# Reviewing a minibinder against a bacterial SMI1/KNR4 family protein

The target is a bacterial SMI1/KNR4 family protein.

Target sequence: MLNNKIITFLKERNCWYEDESIEYREALSKLNIDMKSDFIQFYLHVEEGPAFYSSRKEIYQLGWFLVNTDLLKNLYSVNKSLGLTNDYIPLDNFEGENRFFYNTQTEEVVHLILGKEKEIKKWNSFPKFIEWYFNI

Starting binder sequence: NVLSREEILEILEEALEEARVDYSEERQKERKLEKIIQEEDGEDREENEEMLEEIKEELKAMMIELGYLTLMISALQ

Predicted complex (target, then binder):
Amino acid sequence: MLNNKIITFLKERNCWYEDESIEYREALSKLNIDMKSDFIQFYLHVEEGPAFYSSRKEIYQLGWFLVNTDLLKNLYSVNKSLGLTNDYIPLDNFEGENRFFYNTQTEEVVHLILGKEKEIKKWNSFPKFIEWYFNI
Amino acid sequence: NVLSREEILEILEEALEEARVDYSEERQKERKLEKIIQEEDGEDREENEEMLEEIKEELKAMMIELGYLTLMISALQ
Repeated sequence: MLNNKIITFLKERNCWYEDESIEYREALSKLNIDMKSDFIQFYLHVEEGPAFYSSRKEIYQLGWFLVNTDLLKNLYSVNKSLGLTNDYIPLDNFEGENRFFYNTQTEEVVHLILGKEKEIKKWNSFPKFIEWYFNI
Repeated sequence: NVLSREEILEILEEALEEARVDYSEERQKERKLEKIIQEEDGEDREENEEMLEEIKEELKAMMIELGYLTLMISALQ
């Protein structure tokens, strides 16, 4: 569960929705991820357009992209070239050298830099990544 | 008087914030209505589905406005 500190921050940012998006739920259910996970629950309840923005980097609103683009067809398109299995869900677009992936098996988030094939940083959970991403 | 670039940016940023709030309020209505439609199978279903489509069209227009405001701000920076 996302903790109250995160939820309070998101409410103040005007991007928290009490009612989940049914459309995003249907799209996200196709990813074979625990629908009760903090990862899925975040995308069901939180959005501020097609993406999120911070001083770190733009990251997807994954639900929006799955519904409104062909992202599902190409979700894993770069995984092989980065040495990643399809357990890794990309969190951002393919612009720039920094990439963030959610690992569906460990529930961790990893930060990779193109041209360096080792992970640079890891967050032990998606909520910890979100706290870092928004400086909560 | 002619507005400076900085004054134009402030106006656009305020407009963007207001547009985000408006979008959020309307999107909440959409999500609530989707839940009502999913949980009820009554005589109002067709009417609610028509209302939902109207809200979705309004939300598309709001998203376009957000895109224009964002583009204008980026172009002035």

All structures and mutation effects described here come from computational prediction, not measurement.

## R27A

R27A ranks about level with the starting design, which remains the parent. The binder's arginine forms a salt bridge with target E47 and hydrogen bonds with target S21 and Y24, whereas alanine keeps only the packing against target Y17. A new hydrogen bond from binder E34 to the target's I22 backbone may offset the loss.

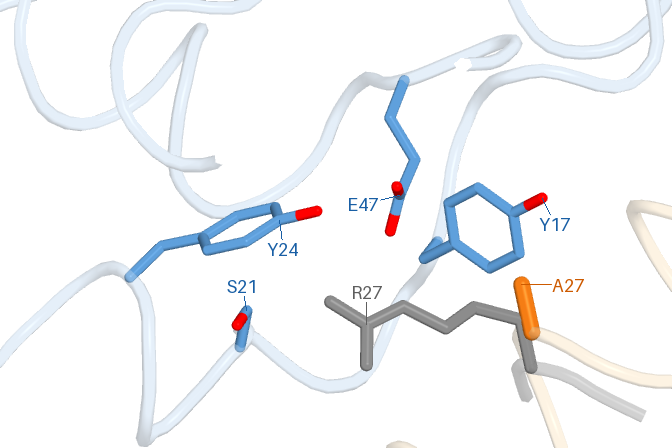
R27A beside target Y17, S21, Y24 and E47, with the old side chain in gray, the new one in orange and target residues in blue. Each close-up shows one of several predicted models, with close polar atoms joined by dashes; the description keeps to bonds found in a majority of the models.

## Q38L

Q38L leaves predicted binding essentially unchanged and is not kept. Glutamine and leucine both rest against target I22, so the more hydrophobic side chain finds no new partner.

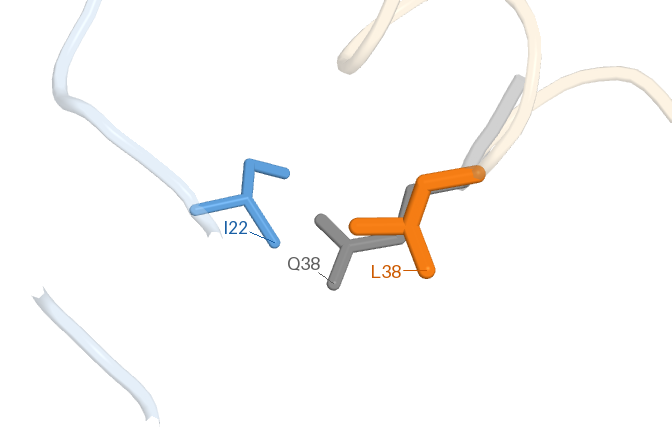
Q38L next to target I22.

## Q38F

Q38F also makes no appreciable difference to the ranking, and the parent stands. The ring meets the same target I22, suggesting that this contact is indifferent to extra bulk.

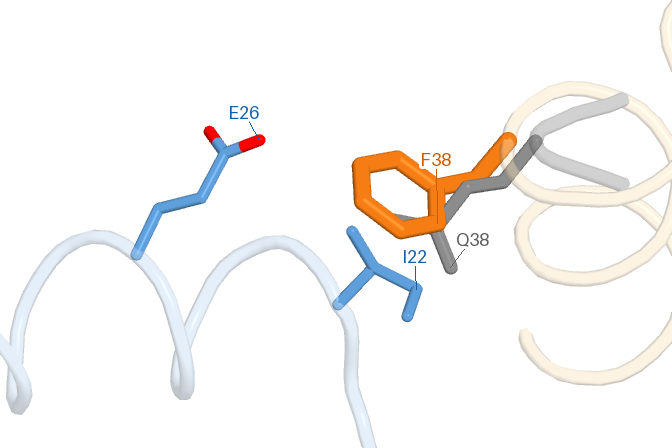
Q38F with target I22 and E26.

## T70L

T70L is predicted to boost binding and becomes the parent. Threonine, on the binder's second helix, has no stable contact with the target, while leucine reaches target Y53. Placing a longer, nonpolar side chain against that aromatic ring probably accounts for the gain.

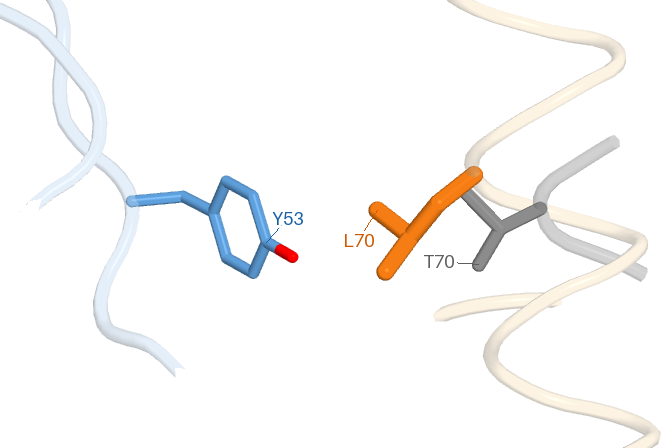
T70L beside target Y53.

## L16R/S24L/L69I

The L16R/S24L/L69I variant ranks worse than the parent and is dropped. On the binder's first helix, R16 gains contact with target Y53. L24 lies against target N14, C15, Y17 and E48, where serine only grazed N14 and Y17. Binder position 69 has no lasting contact either way. The added contacts do not explain the decline, though leucine may be a poor match for this largely polar patch.

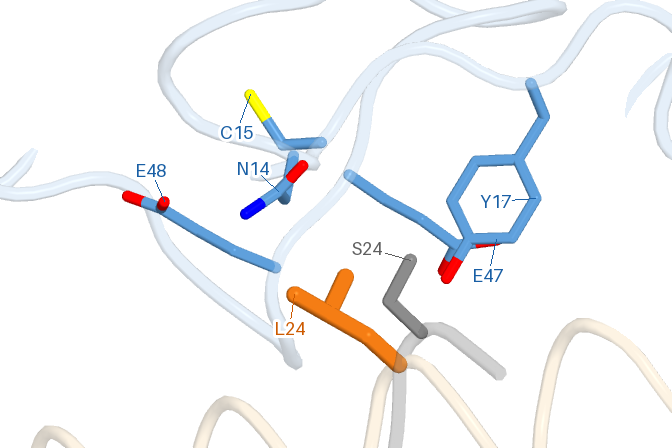
S24L among target N14, C15, Y17, E47 and E48.

## L16R/Q28K/E30D/G67Y

L16R/Q28K/E30D/G67Y is predicted to bind far better, and all four mutations carry forward. Where glycine offered no side chain, binder Y67 packs against target P50 and W64. Binder R16 meets target Y53 and forms a salt bridge with target E58. Binder K28 retains glutamine's contact with target Y17, and position 30 stays unengaged.

An aromatic ring suits a proline and tryptophan surface, and arginine complements glutamate, so Y67 and R16 are plausible contributors, although neither is tested alone.

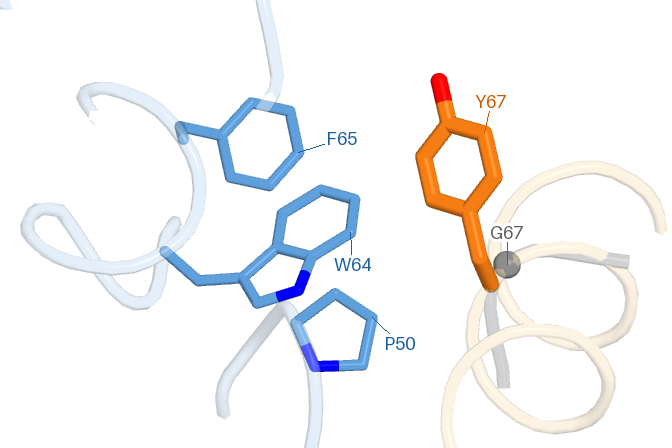
G67Y near target P50, W64 and F65, with the old binder superimposed on the new pose.

## E39A/M63G/L66K/I73R

Together, E39A/M63G/L66K/I73R is expected to hurt severely, and the variant is discarded. It cannot be placed reliably on the target, so only the parent's contacts offer clues. There, binder M63 covers target G49, P50 and W64, and binder L66 also touches P50, while E39 and I73 contribute little contact. Stripping one nonpolar side chain and charging its neighbor may disrupt that patch, but the individual effects cannot be separated.

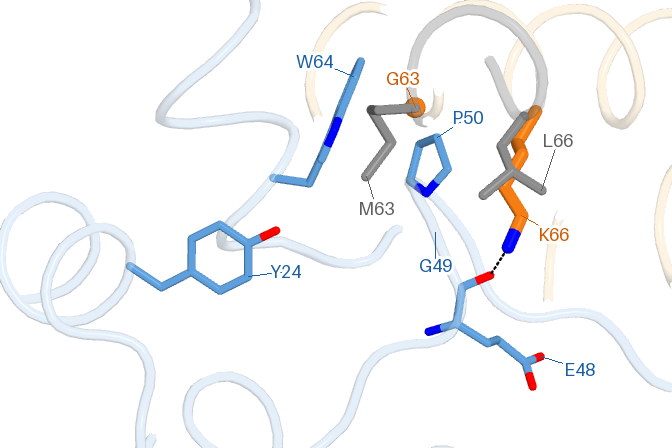
M63G and L66K with target Y24, E48, G49, P50 and W64.

## S24L

On its own, S24L ranks far worse, so the parent keeps serine. The serine hydrogen-bonds to target N14, including its backbone. Leucine trades this for packing against target N14, C15 and E48 and a backbone hydrogen bond to target Y17. Meanwhile, binder R20 loses its bond to the target's R13 backbone, and binder Y67 comes away from target P50. The larger residue seems to cost polar contacts and disturb the fit of both helices.

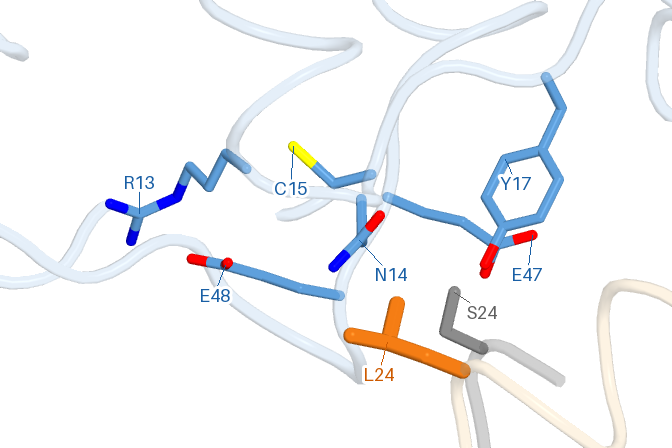
S24L with target R13, N14, C15, Y17, E47 and E48.

## L66I

L66I is predicted to diminish binding and is rejected. Leucine sits against target P50, but isoleucine only brushes target E48. The contacts of binder R16 with target Y53 and binder Y67 with target W64 also disappear. Since the two side chains are isomers, shape is the likely cause.

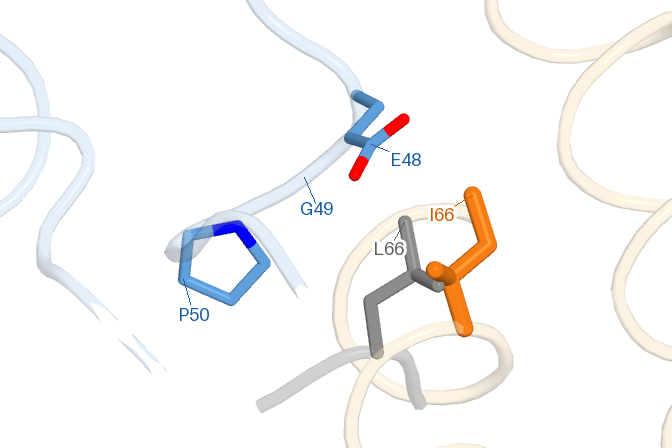
L66I near target E48, G49 and P50.

## R27P/R31G/K32R

The ranking falls sharply with R27P/R31G/K32R, which is not kept. No dependable bound arrangement emerges. In the parent, binder R27 and R31 both pair with target E47 and lie against target Y17, and R31 hydrogen-bonds to the backbone of target D19 and L44. Binder K32 is peripheral. Losing both arginines probably removes an anchor, and proline and glycine may also destabilize the helix.

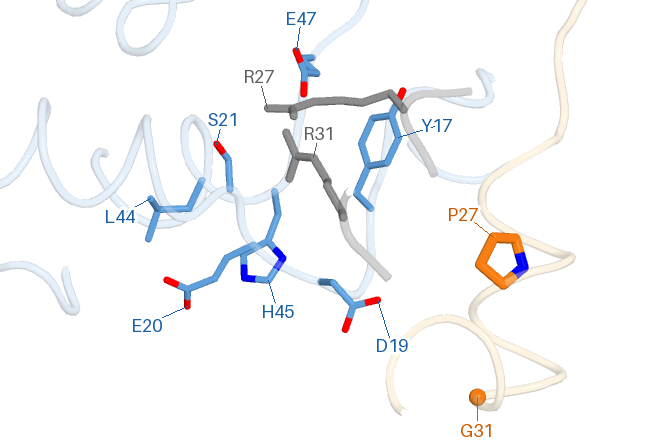
R31G and R27P overlaid on the parent's pose, near target Y17, D19, S21, L44 and E47.

## Y23D/E25I/M63H

Y23D/E25I/M63H is predicted to bind far worse and is set aside. Its position on the target is uncertain. The parent's Y23 hydrogen-bonds to target E47, which aspartate could repel, and histidine may fit target G49, P50 and W64 less well than the flexible M63 does. Binder E25 has no stable contact to lose. No single mutation can be blamed.

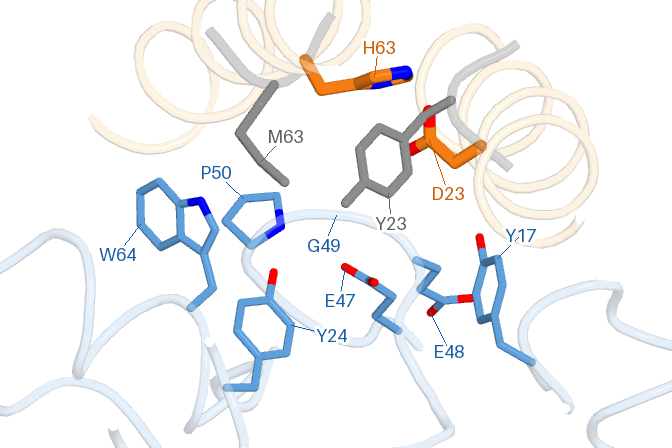
M63H and Y23D overlaid on the parent's pose, near target E47, E48, G49, P50 and W64.

## L66T

L66T is expected to hurt substantially, so leucine stays. Threonine loses the contact with target P50, and binder R16, R20 and Y23 lose their packing against target Y53, E48 and E47, respectively. Threonine and isoleucine both branch close to the backbone, which may suit this helical position poorly.

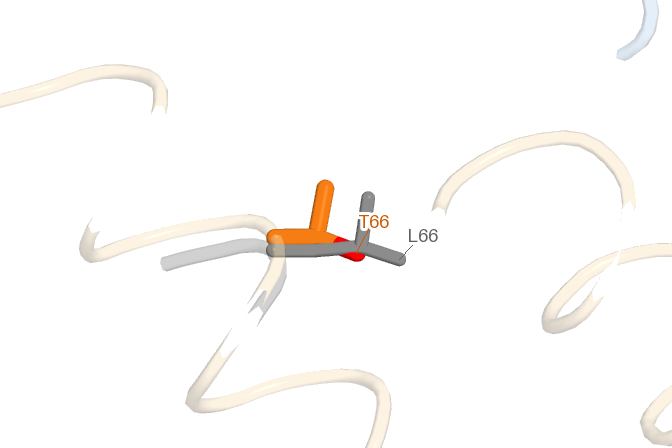
L66T, with the old binder superimposed on the new pose.

## K28L

K28L ranks on a par with the parent and is not adopted. Leucine contacts target Y17 as lysine does, suggesting that a positive charge is dispensable here.

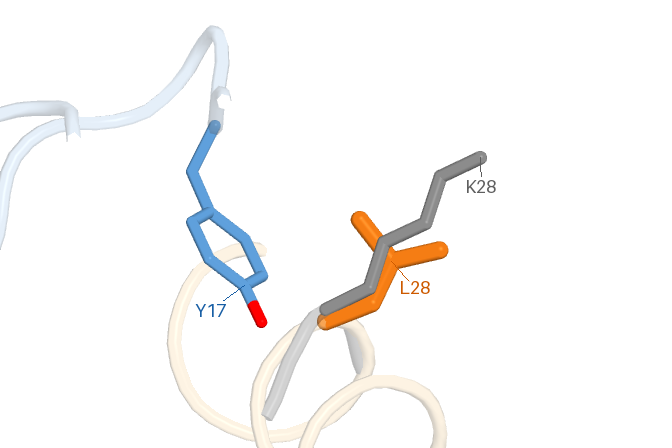
K28L beside target Y17.

## L70M

Predicted binding holds steady with L70M, and the parent is retained. Both side chains touch target P50 and E58, with methionine exchanging target A51 and F65 for Y53. Either nonpolar residue appears to fill this site adequately.

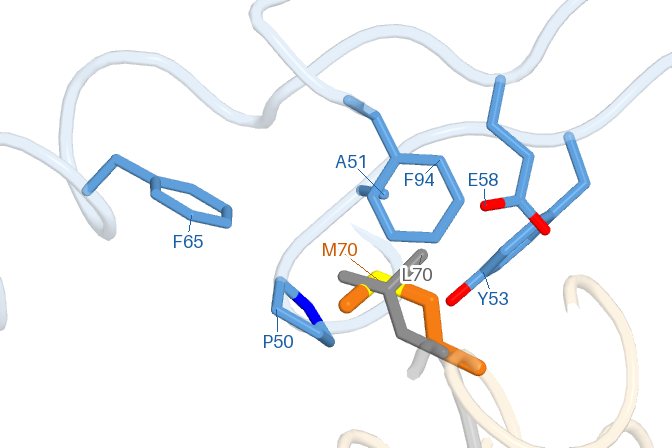
L70M among target P50, A51, Y53, E58 and F65.

## Q38L/I73R/S74Q

Q38L/I73R/S74Q ranks better and becomes the parent. Binder I73 only skims target E58, whereas R73 forms a salt bridge with it and packs against target Y53. Binder position 38 remains marginal, and 74 has no stable contact before or after. Given that Q38L was neutral earlier, R73 is the likeliest contributor, though it is not isolated.

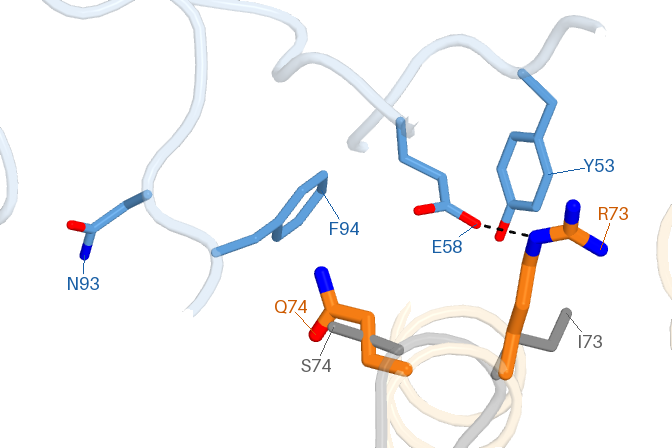
I73R and S74Q with target Y53, E58, N93 and F94.

## S24L on the updated parent

In this background, S24L is predicted to bind worse and is again dropped. Serine's hydrogen bonds to target N14 and Y17 give way to broader packing, with a backbone bond to Y17 but none to N14. Binder R20 loses its bond to the target's N14 backbone, and binder R73 leaves target Y53. The extra packing apparently fails to repay these losses.

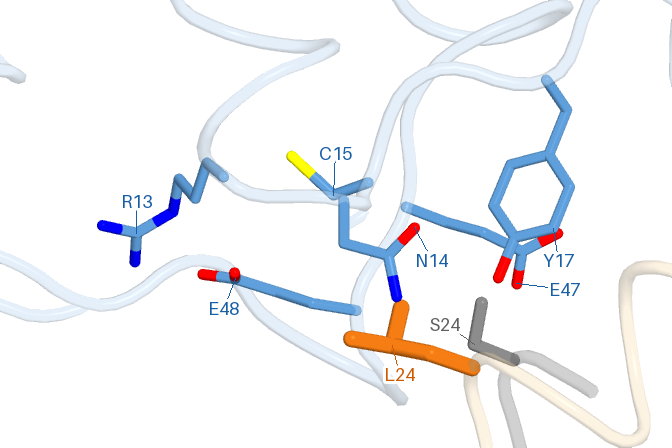
S24L surrounded by target R13, N14, C15, Y17, E47 and E48.

## Y23F/S24L/M63G/Q74R

Y23F/S24L/M63G/Q74R ranks about the same as the parent and does not replace it. Binder F23 gives up the hydrogen bond to target E47 but spreads across target E47, E48 and G49. Binder L24 again loses the bond to target N14, and G63 keeps only faint contact with target P50 and W64. Binder R74 gains a salt bridge to target E58, packing against target F94 and a bond to the target's E95 backbone. Gains at 23 or 74 may balance losses at 24 and 63.

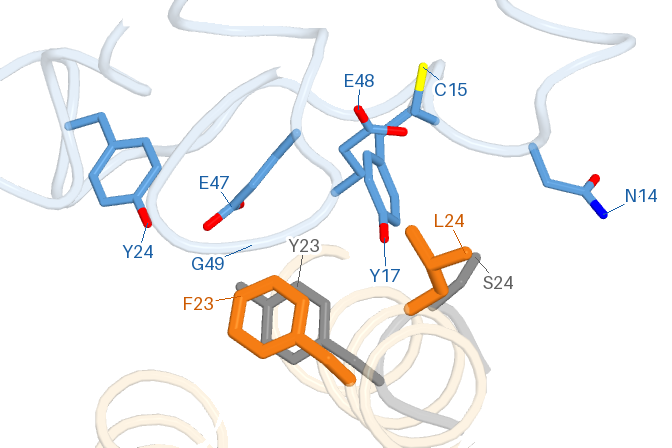
S24L and Y23F with target N14, Y17, E47, E48 and G49.

## The final design

The best design carries L16R/Q28K/E30D/Q38L/G67Y/T70L/I73R/S74Q. It ranks far better than the start, and its interface is predicted with confidence.

Final binder sequence: NVLSREEILEILEEAREEARVDYSEERKKDRKLEKIILEEDGEDREENEEMLEEIKEELKAMMIELYYLLLMRQALQ

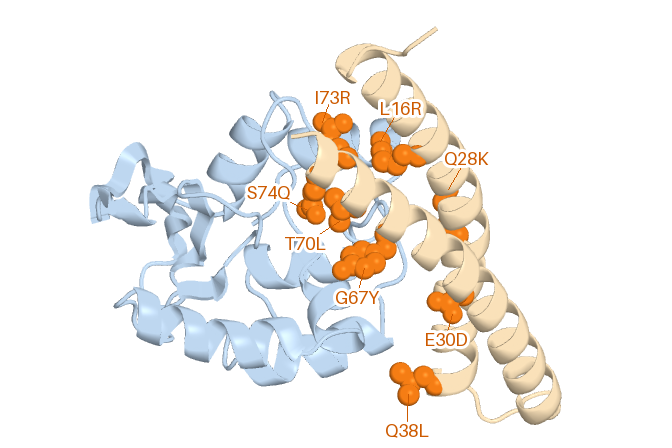
The final complex, with the target in pale blue, the binder in pale orange and side chains that differ from the start as orange spheres.

## What the predictions favor

On the binder's first helix, the predictions favor basic and hydrogen-bonding side chains. R27 and R31 pair with target E47, Y23 hydrogen-bonds to it, and R20 engages the backbone of target R13 and N14. Binder position 24 prefers serine to leucine beside target N14.

On the second helix, they favor nonpolar and aromatic coverage around target P50, W64 and F65: methionine at 63, leucine at 66, tyrosine at 67 and leucine or methionine at 70. Binder arginines at 16 and 73, near target Y53 and E58, accompany improvements, though only in combination with other mutations. Binder positions 28 and 38 tolerate the alternatives tried.

The predictions argue against isoleucine or threonine at binder position 66, and against S24L alone. R27A and M63G are each tolerated in one setting, but combinations that put proline and glycine at 27 and 31, or replace M63 while adding a charge at 23 or 66, are expected to hurt severely.